Client: A tryptophan, the second of an adjacent pair, stands out at this site on a Sphingomonas VapC family toxin, part of a type II toxin-antitoxin system.

The target sequence is: MAYLLDTHALIWWWLQDPKLSQAAEDAIASRAARVFVSPISAFEIALKVRQSRLAAMAEPLRQFEDAVAADGMTHLPLRHDHCRTAGLMESEHRDPFDRLIAAQGLTEGLIVITKDPQFAAFGCETLW

My starting minibinder, 63 residues long, is: SKAAELFLALELARRLYKTVRKTGDKEALEAYIKFIEENSDKFSKSARKALKRRAERLKKELV

A model of the two together, with the target as the first chain:
Amino acid sequence: MAYLLDTHALIWWWLQDPKLSQAAEDAIASRAARVFVSPISAFEIALKVRQSRLAAMAEPLRQFEDAVAADGMTHLPLRHDHCRTAGLMESEHRDPFDRLIAAQGLTEGLIVITKDPQFAAFGCETLW
Amino acid sequence: SKAAELFLALELARRLYKTVRKTGDKEALEAYIKFIEENSDKFSKSARKALKRRAERLKKELV
């Protein structure tokens, strides 16, 4: 199974936060799973850290690439087709970062690990 | 730093948890439980609760 984490799922996994569902935890920790992380999540975490809304993530932000690799997760590069797909989504006034992650999931055929029902509304297959 | 020590402890906890899930080894489970107990003061209350819940689930799966 191949998964893409939304930003909150990544944060809650790294911080061992109980808001992470058991199904999400099992998928991320699964031996057979391939788990992908978007650079959009690094950007969203950076914004929250800069705004003093997520101080606990300042350290993993500083070493983001290595932290992803240390968890055995794979970086999913952002491509032009991801961006075009996200820009054409009907929910223009919604969070553009969620649109970009959703577009990556759709284009790459990944199940998005997310609590946010908006990802299913974008057409993603989701897990929570 | 304090923040670096916390993140390292969380990273090691995640690695130990994944090792127990991968191997099913009771010695690995004991190492996980011991690590959480020895480093309990580094974790937030909510993180400790989640880490302990995972330990209890693993005990049931391995027994």

How do they meet?

Consultant: Binder helix 1 lies across that tryptophan, the target's W14, and its neighbour W13, while helix 3 meets the target's Q16 loop and acidic E25 and D26. Every structure and outcome here comes from comparing computed predictions, with nothing measured. Each trial makes swaps in the parent sequence, meaning the best binder so far.

Client: How does the R14L and R21N variant fare against the parent sequence?

Consultant: It fares far worse in the prediction. Binder R14, on helix 1, rests against both target tryptophans, hydrogen bonds to the W14 backbone and forms a salt bridge with target D71. Binder R21 pairs with target D26. Neither replacement is charged, which may be why no reliable binding arrangement emerges, though the two effects can't be separated.

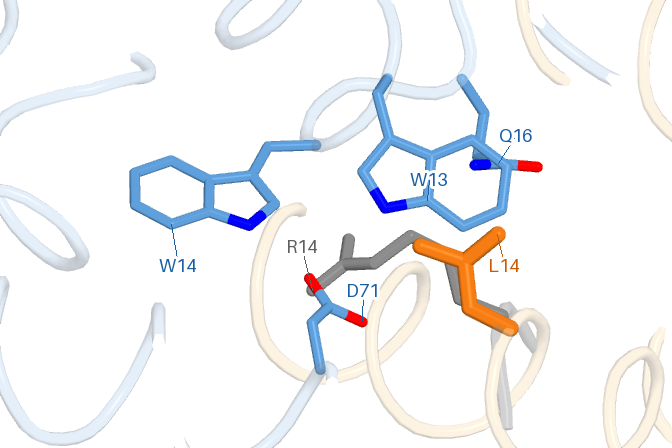
R14L is overlaid on the earlier design's pose, with the old side chain gray, the new one orange and target W13, W14, Q16 and D71 blue. Throughout, dashed lines are the polar contacts of just the one model drawn; the text counts only contacts that most of the models share.

Client: What are L10F and R57Y likely to do to binding?

Consultant: Likely diminish it greatly. Binder L10 sits against target L15 and Q16, and binder R57, on helix 3, pairs with target D26. The variant can't be placed with confidence. Phenylalanine may crowd the loop, and tyrosine cannot supply the salt bridge.

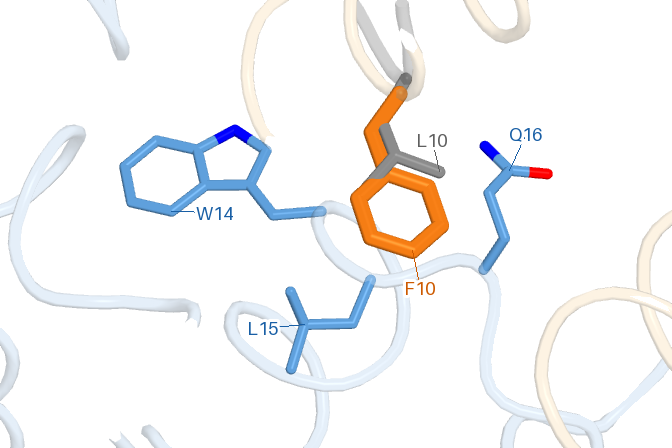
L10F is shown beside target W14, L15 and Q16.

Client: Verdict on L10K with K18V?

Consultant: Neutral, as predicted, so the parent sequence stays. Binder K10 still touches target L15 and adds a backbone hydrogen bond with Q16. Binder V18 keeps contact with target W13 and A29 but loses lysine's hydrogen bond to the D71 backbone. Binder Y17 and R54 each lose a hydrogen bond too, apparently at little net cost.

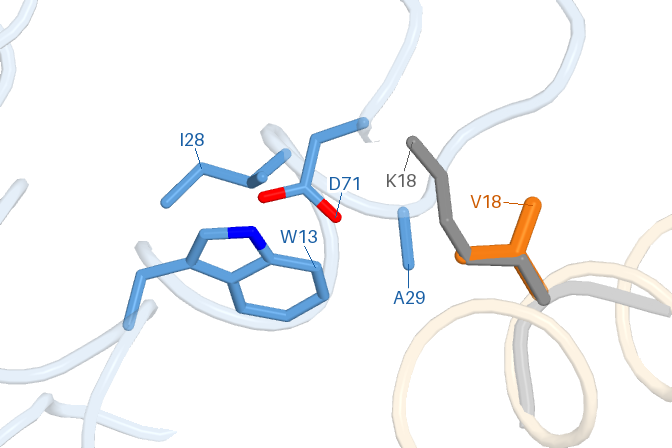
K18V is shown among target W13, I28, A29 and D71.

Client: Assume F7W and R54K are introduced. Is binding predicted to drop?

Consultant: No, it's predicted to rise sharply, and this becomes the parent sequence. On helix 1, binder W7 covers target W14, E59 and P60 as phenylalanine does, though without A67. On helix 3, binder K54 retains arginine's hydrogen bond to target Q16 and salt bridge with E25. The larger ring or slimmer cation may fit better, but the contacts don't explain so large a gain.

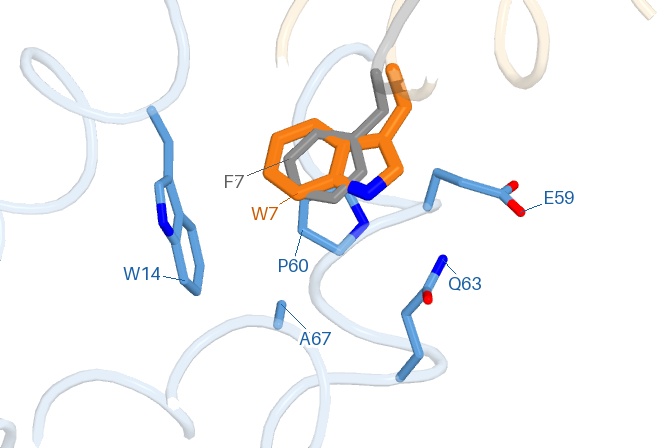
F7W is shown with target W14, E59, P60, Q63 and A67.

Client: Is binding better after W7Y, E11W and A47H, or not?

Consultant: Not. It's predicted to be far worse, with no dependable pose. Binder W7 gives up its broad ring, while binder E11, grazing target A70, and binder A47, grazing target L15 and Q16, both grow. Crowding is plausible, but no single swap can be blamed.

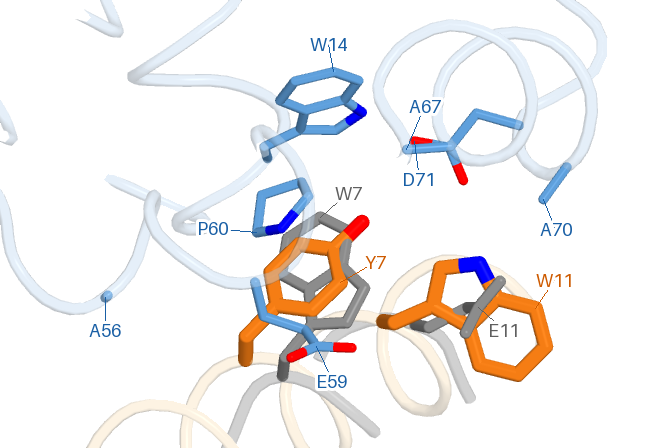
W7Y and E11W appear near target W14, E59, P60 and A70.

Client: Could you describe how A4K, E11Q and K18L fare together?

Consultant: They fare better in the prediction, and all three helix 1 swaps join the parent sequence. Binder L18 loses the hydrogen bond to target D71 but lies against W13 and A29, a nonpolar patch that should suit leucine. Binder K4 makes fuller contact with target E59, despite the like charge of target R62 nearby, and binder Q11 only brushes target Q63. The credit belongs to the set.

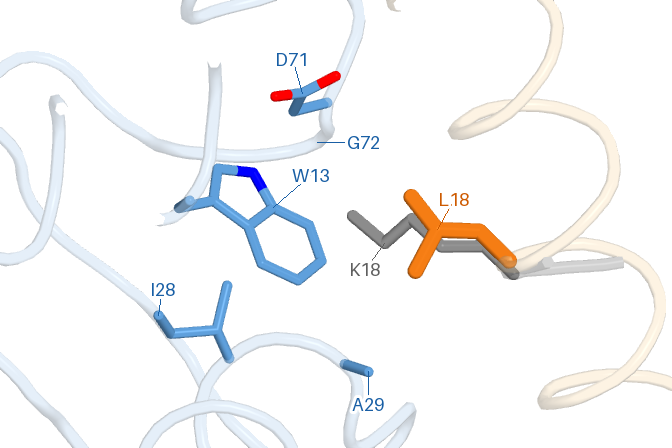
K18L is shown among target W13, I28, A29 and D71.

Client: What are W7F, R14Y and L51D likely to do to binding?

Consultant: Likely diminish it severely, and no trustworthy complex emerges. Binder position 7 returns to its smaller ring, position 14 again loses the charge that pairs with target D71, and an acid replaces the leucine against target Q16. Any of these could contribute.

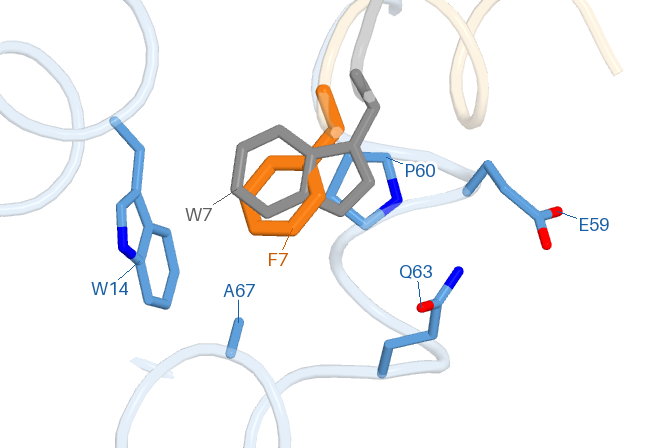
W7F is shown with target W14, E59, P60, Q63 and A67.

Client: Verdict on D41E with S46N?

Consultant: Predicted neutral, so neither is kept. Binder position 41, on helix 2, makes no lasting target contact with either acid. Binder N46, on helix 3, meets target P18 just as serine does, and an added contact between binder A50 and that proline brings no evident benefit.

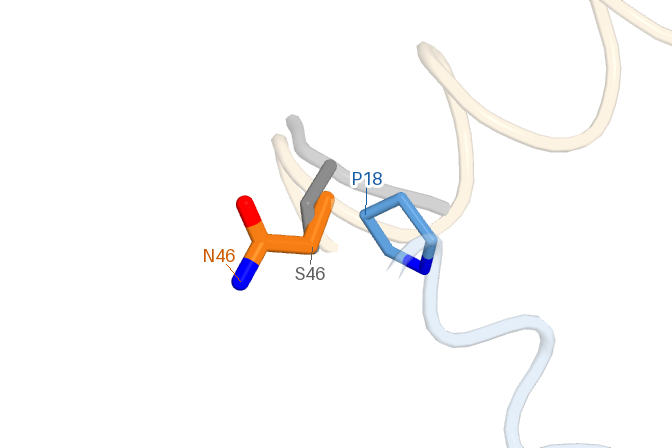
S46N is shown next to target P18.

Client: Assume R21Y and D41S are introduced. Is binding predicted to drop?

Consultant: Yes, predicted to drop. Binder Y21 still leans on target A29, but arginine's salt bridge with D26 is gone. Since binder position 41 stays out of the interface, the lost charge pair is the likelier cause.

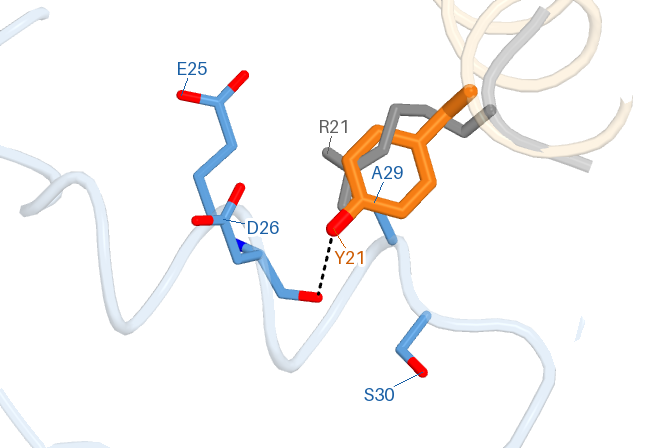
R21Y appears beside target E25, D26, A29 and S30.

Client: Is binding better after S46W and K54H, or not?

Consultant: Not. It's modelled as far worse. Binder H54 keeps the hydrogen bond to target Q16 but loses the salt bridge with E25, as expected of a mostly uncharged side chain. Binder W46 adds bulk and finds no partner beyond target P18. The missing charge seems important, though the tryptophan may also hurt.

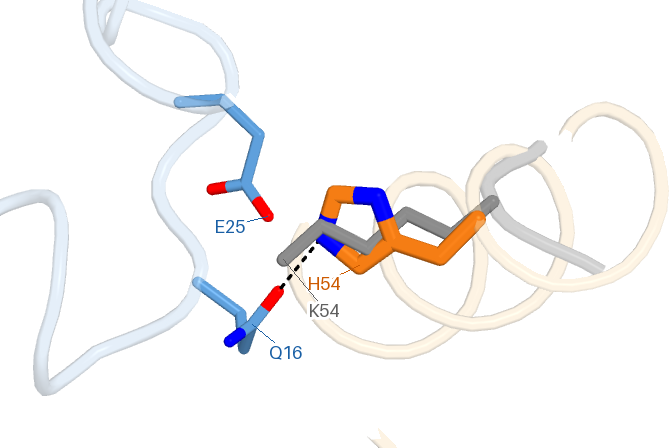
K54H is shown with target Q16 and E25.

Client: How does the K22A and S46N variant fare against the parent sequence?

Consultant: It fares about equally in the prediction and isn't adopted. Binder position 22 hydrogen bonds to target R31 through its own backbone, which alanine can do too. Binder N46 again sits on target P18.

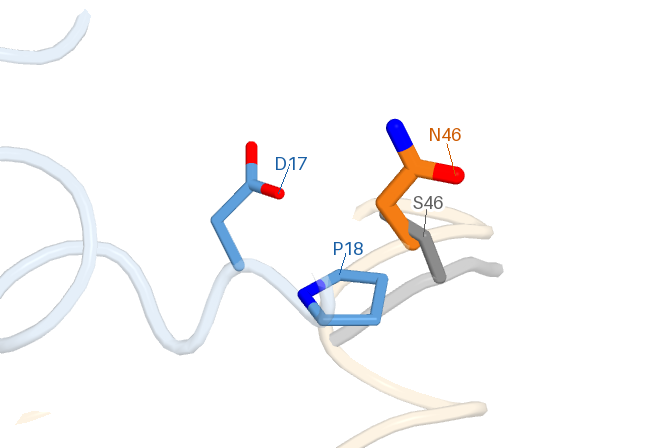
S46N appears beside target D17 and P18.

Client: What are K4N and R57T likely to do to binding?

Consultant: Likely diminish it. Binder N4 hardly reaches target E59, and binder T57 loses both arginine's contact with target Q22 and its salt bridge with D26. Each swap removes a long, positive side chain near a target acid, which plausibly explains the decline.

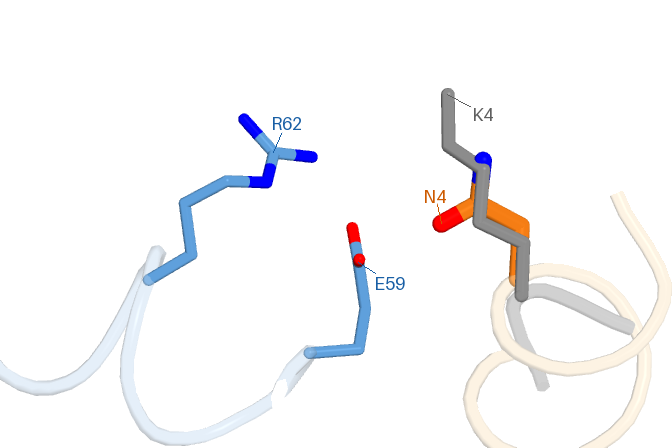
K4N is shown near target E59 and R62.

Client: Verdict on L18M with K22A?

Consultant: Neutral by prediction, leaving the parent sequence unchanged. Binder M18 covers target W13 and A29 as leucine does, suggesting that the patch accepts either nonpolar chain. Binder A22 again preserves the backbone bond to target R31.

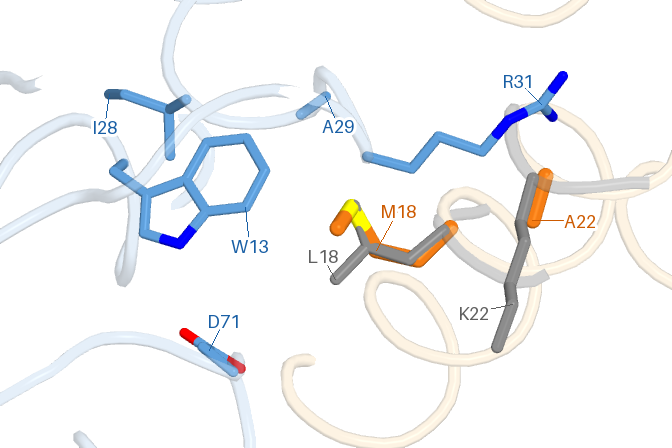
L18M and K22A appear with target W13, A29, R31 and D71.

Client: Assume L10I and A47L are introduced. Is binding predicted to drop?

Consultant: Yes, predicted to drop steeply. Binder I10 has a backbone hydrogen bond with target Q16 but loses leucine's packing against L15 and Q16, and the larger binder L47 still only skims them. Binder R21, S46 and K54 lose packing too. Isoleucine's branch near the backbone, or the bulk at 47, may shift how the helices sit.

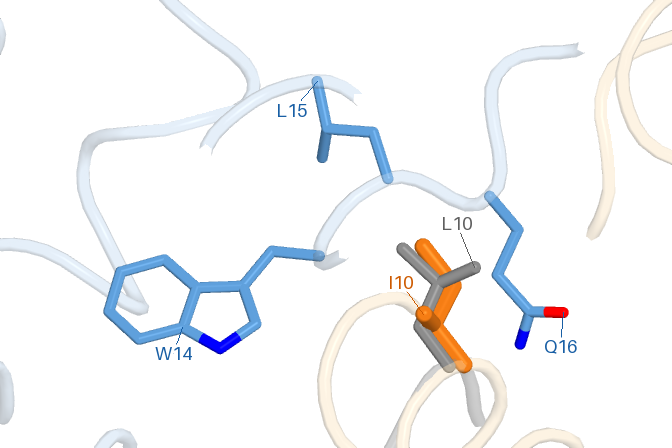
L10I is shown beside target W14, L15 and Q16.

Client: Is binding better after A47V and A50L, or not?

Consultant: Not. It's expected to be worse. On helix 3, binder L50 reaches target Q16 and P18, where alanine only grazes Q16, while binder V47 gains nothing. Binder L10 adds a backbone bond to target Q16, but binder S46 loses target P18. Extra bulk here may displace a neighbour instead of filling a gap.

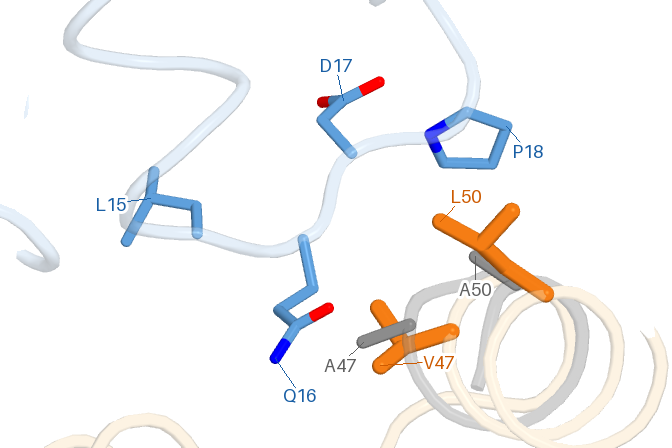
A50L and A47V appear along target L15, Q16, D17 and P18.

Client: How does the W7T and Y17M variant fare?

Consultant: It fares far worse in the prediction. Binder T7 keeps target E59 and P60 but no longer reaches W14. Binder M17, on helix 1, trades tyrosine's hydrogen bond to target E25 for contact with W13. Either loss could matter, and this trial can't separate them.

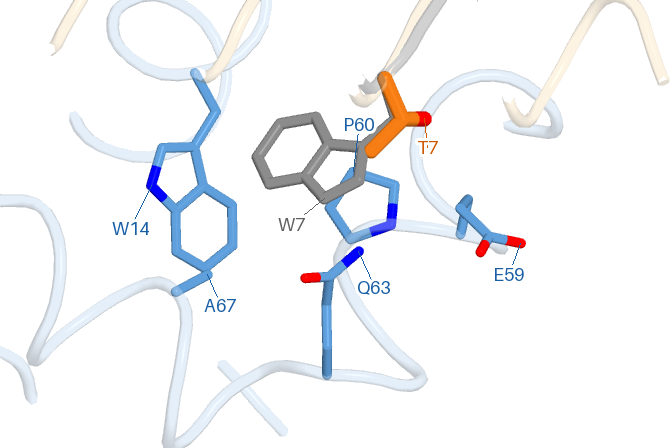
W7T is shown with target W14, E59, P60, Q63 and A67.

Client: What are W7K and A50T likely to do to binding?

Consultant: Likely enhance it, and both enter the parent sequence. Binder K7 also gives up target W14, so that contact appears dispensable, but it lies along E59 and P60 and hydrogen bonds to Q63. Binder T50 settles against target Q16 and hydrogen bonds to its backbone. Binder Q11, Y17 and L18 gain packing as well. The new polar contacts may outweigh the lost ring, though neither swap is isolated.

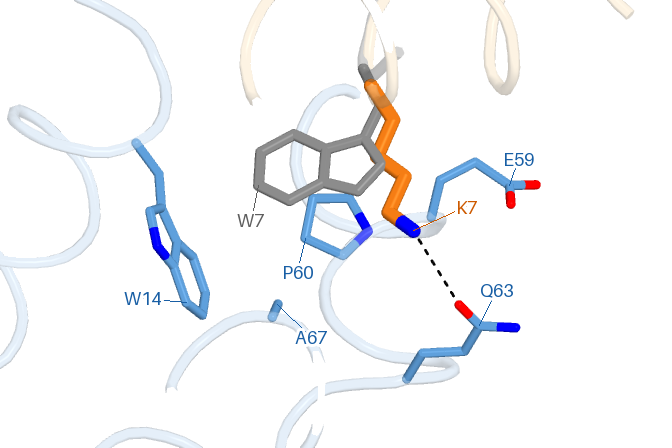
W7K is shown with target W14, E59, P60, Q63 and A67.

Client: Verdict on Y17F with K22A?

Consultant: Strongly detrimental, by prediction, with no credible docking. In the parent sequence, binder Y17 lies against target W13 and E25. Since K22A is tolerated in earlier pairings, suspicion falls on the loss of tyrosine's hydroxyl.

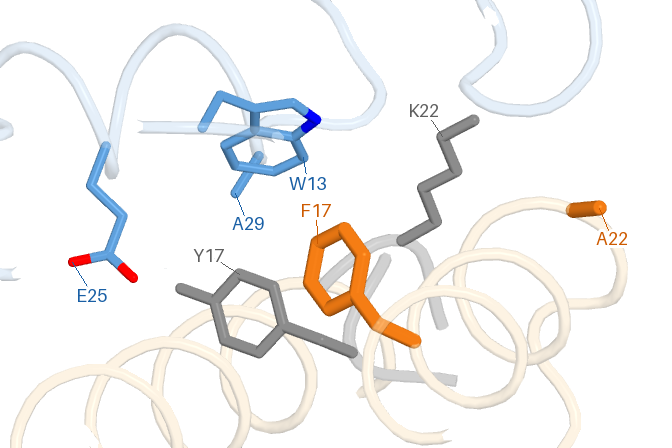
Y17F and K22A appear with target W13, E25 and A29.

Client: Assume R15Q and Y17F are introduced. Is binding predicted to drop?

Consultant: Yes, predicted to drop heavily, again without a reliable pose. Binder R15 has no stable target contact, so the shared Y17F is the likelier cause. The hydroxyl may suit the acidic surroundings of target E25. It hydrogen bonds there in earlier designs but not in this parent sequence, so the contacts don't fully explain the result.

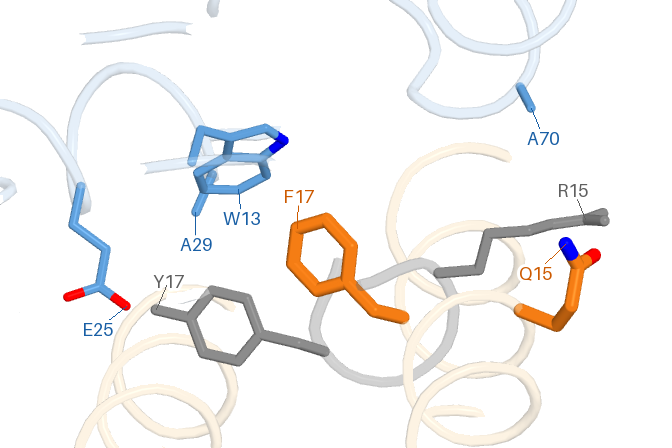
Y17F and R15Q appear with target W13, E25, A29 and A70.

Client: Which design comes out best overall?

Consultant: The one carrying A4K, F7K, E11Q, K18L, A50T and R54K relative to the start. It is predicted to bind far better than the starting design, with a confidently modelled interface.

Its sequence is: SKAKELKLALQLARRLYLTVRKTGDKEALEAYIKFIEENSDKFSKSARKTLKRKAERLKKELV

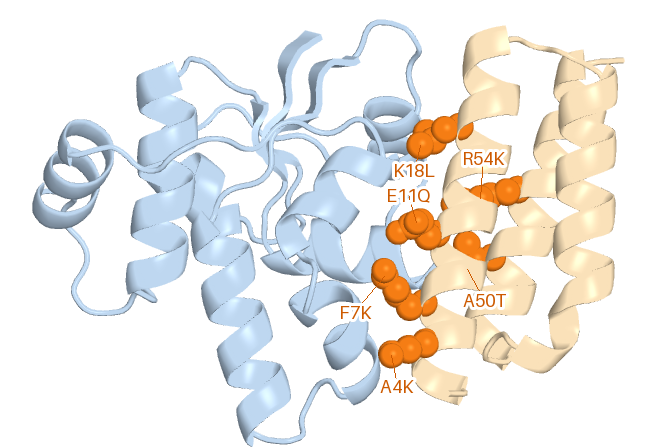
The whole final complex shows the target in pale blue and the binder in pale orange, with side chains that differ from the start as orange spheres.

Client: So what does this target want from a binder?

Consultant: The predictions favor positive side chains facing its acids: binder R14 at target D71 and the tryptophan pair, binder R21 and R57 at target D26, and binder R53 and K54 at target E25. On helix 1, they also favor leucine at 10 against target L15 and Q16, tyrosine at 17, and leucine or methionine at 18 over target W13 and A29. Near target E59, lysine suits binder position 4, and lysine or tryptophan suits 7. On helix 3, threonine at 50 offers a compact partner for the target's Q16 backbone.

They disfavor removing the salt bridges, dropping the hydroxyl at binder position 17, putting isoleucine or phenylalanine at 10, and enlarging binder A47. Modest changes at binder positions 22, 41 and 46 appear tolerated. Because every trial combines swaps, each of these preferences remains an inference.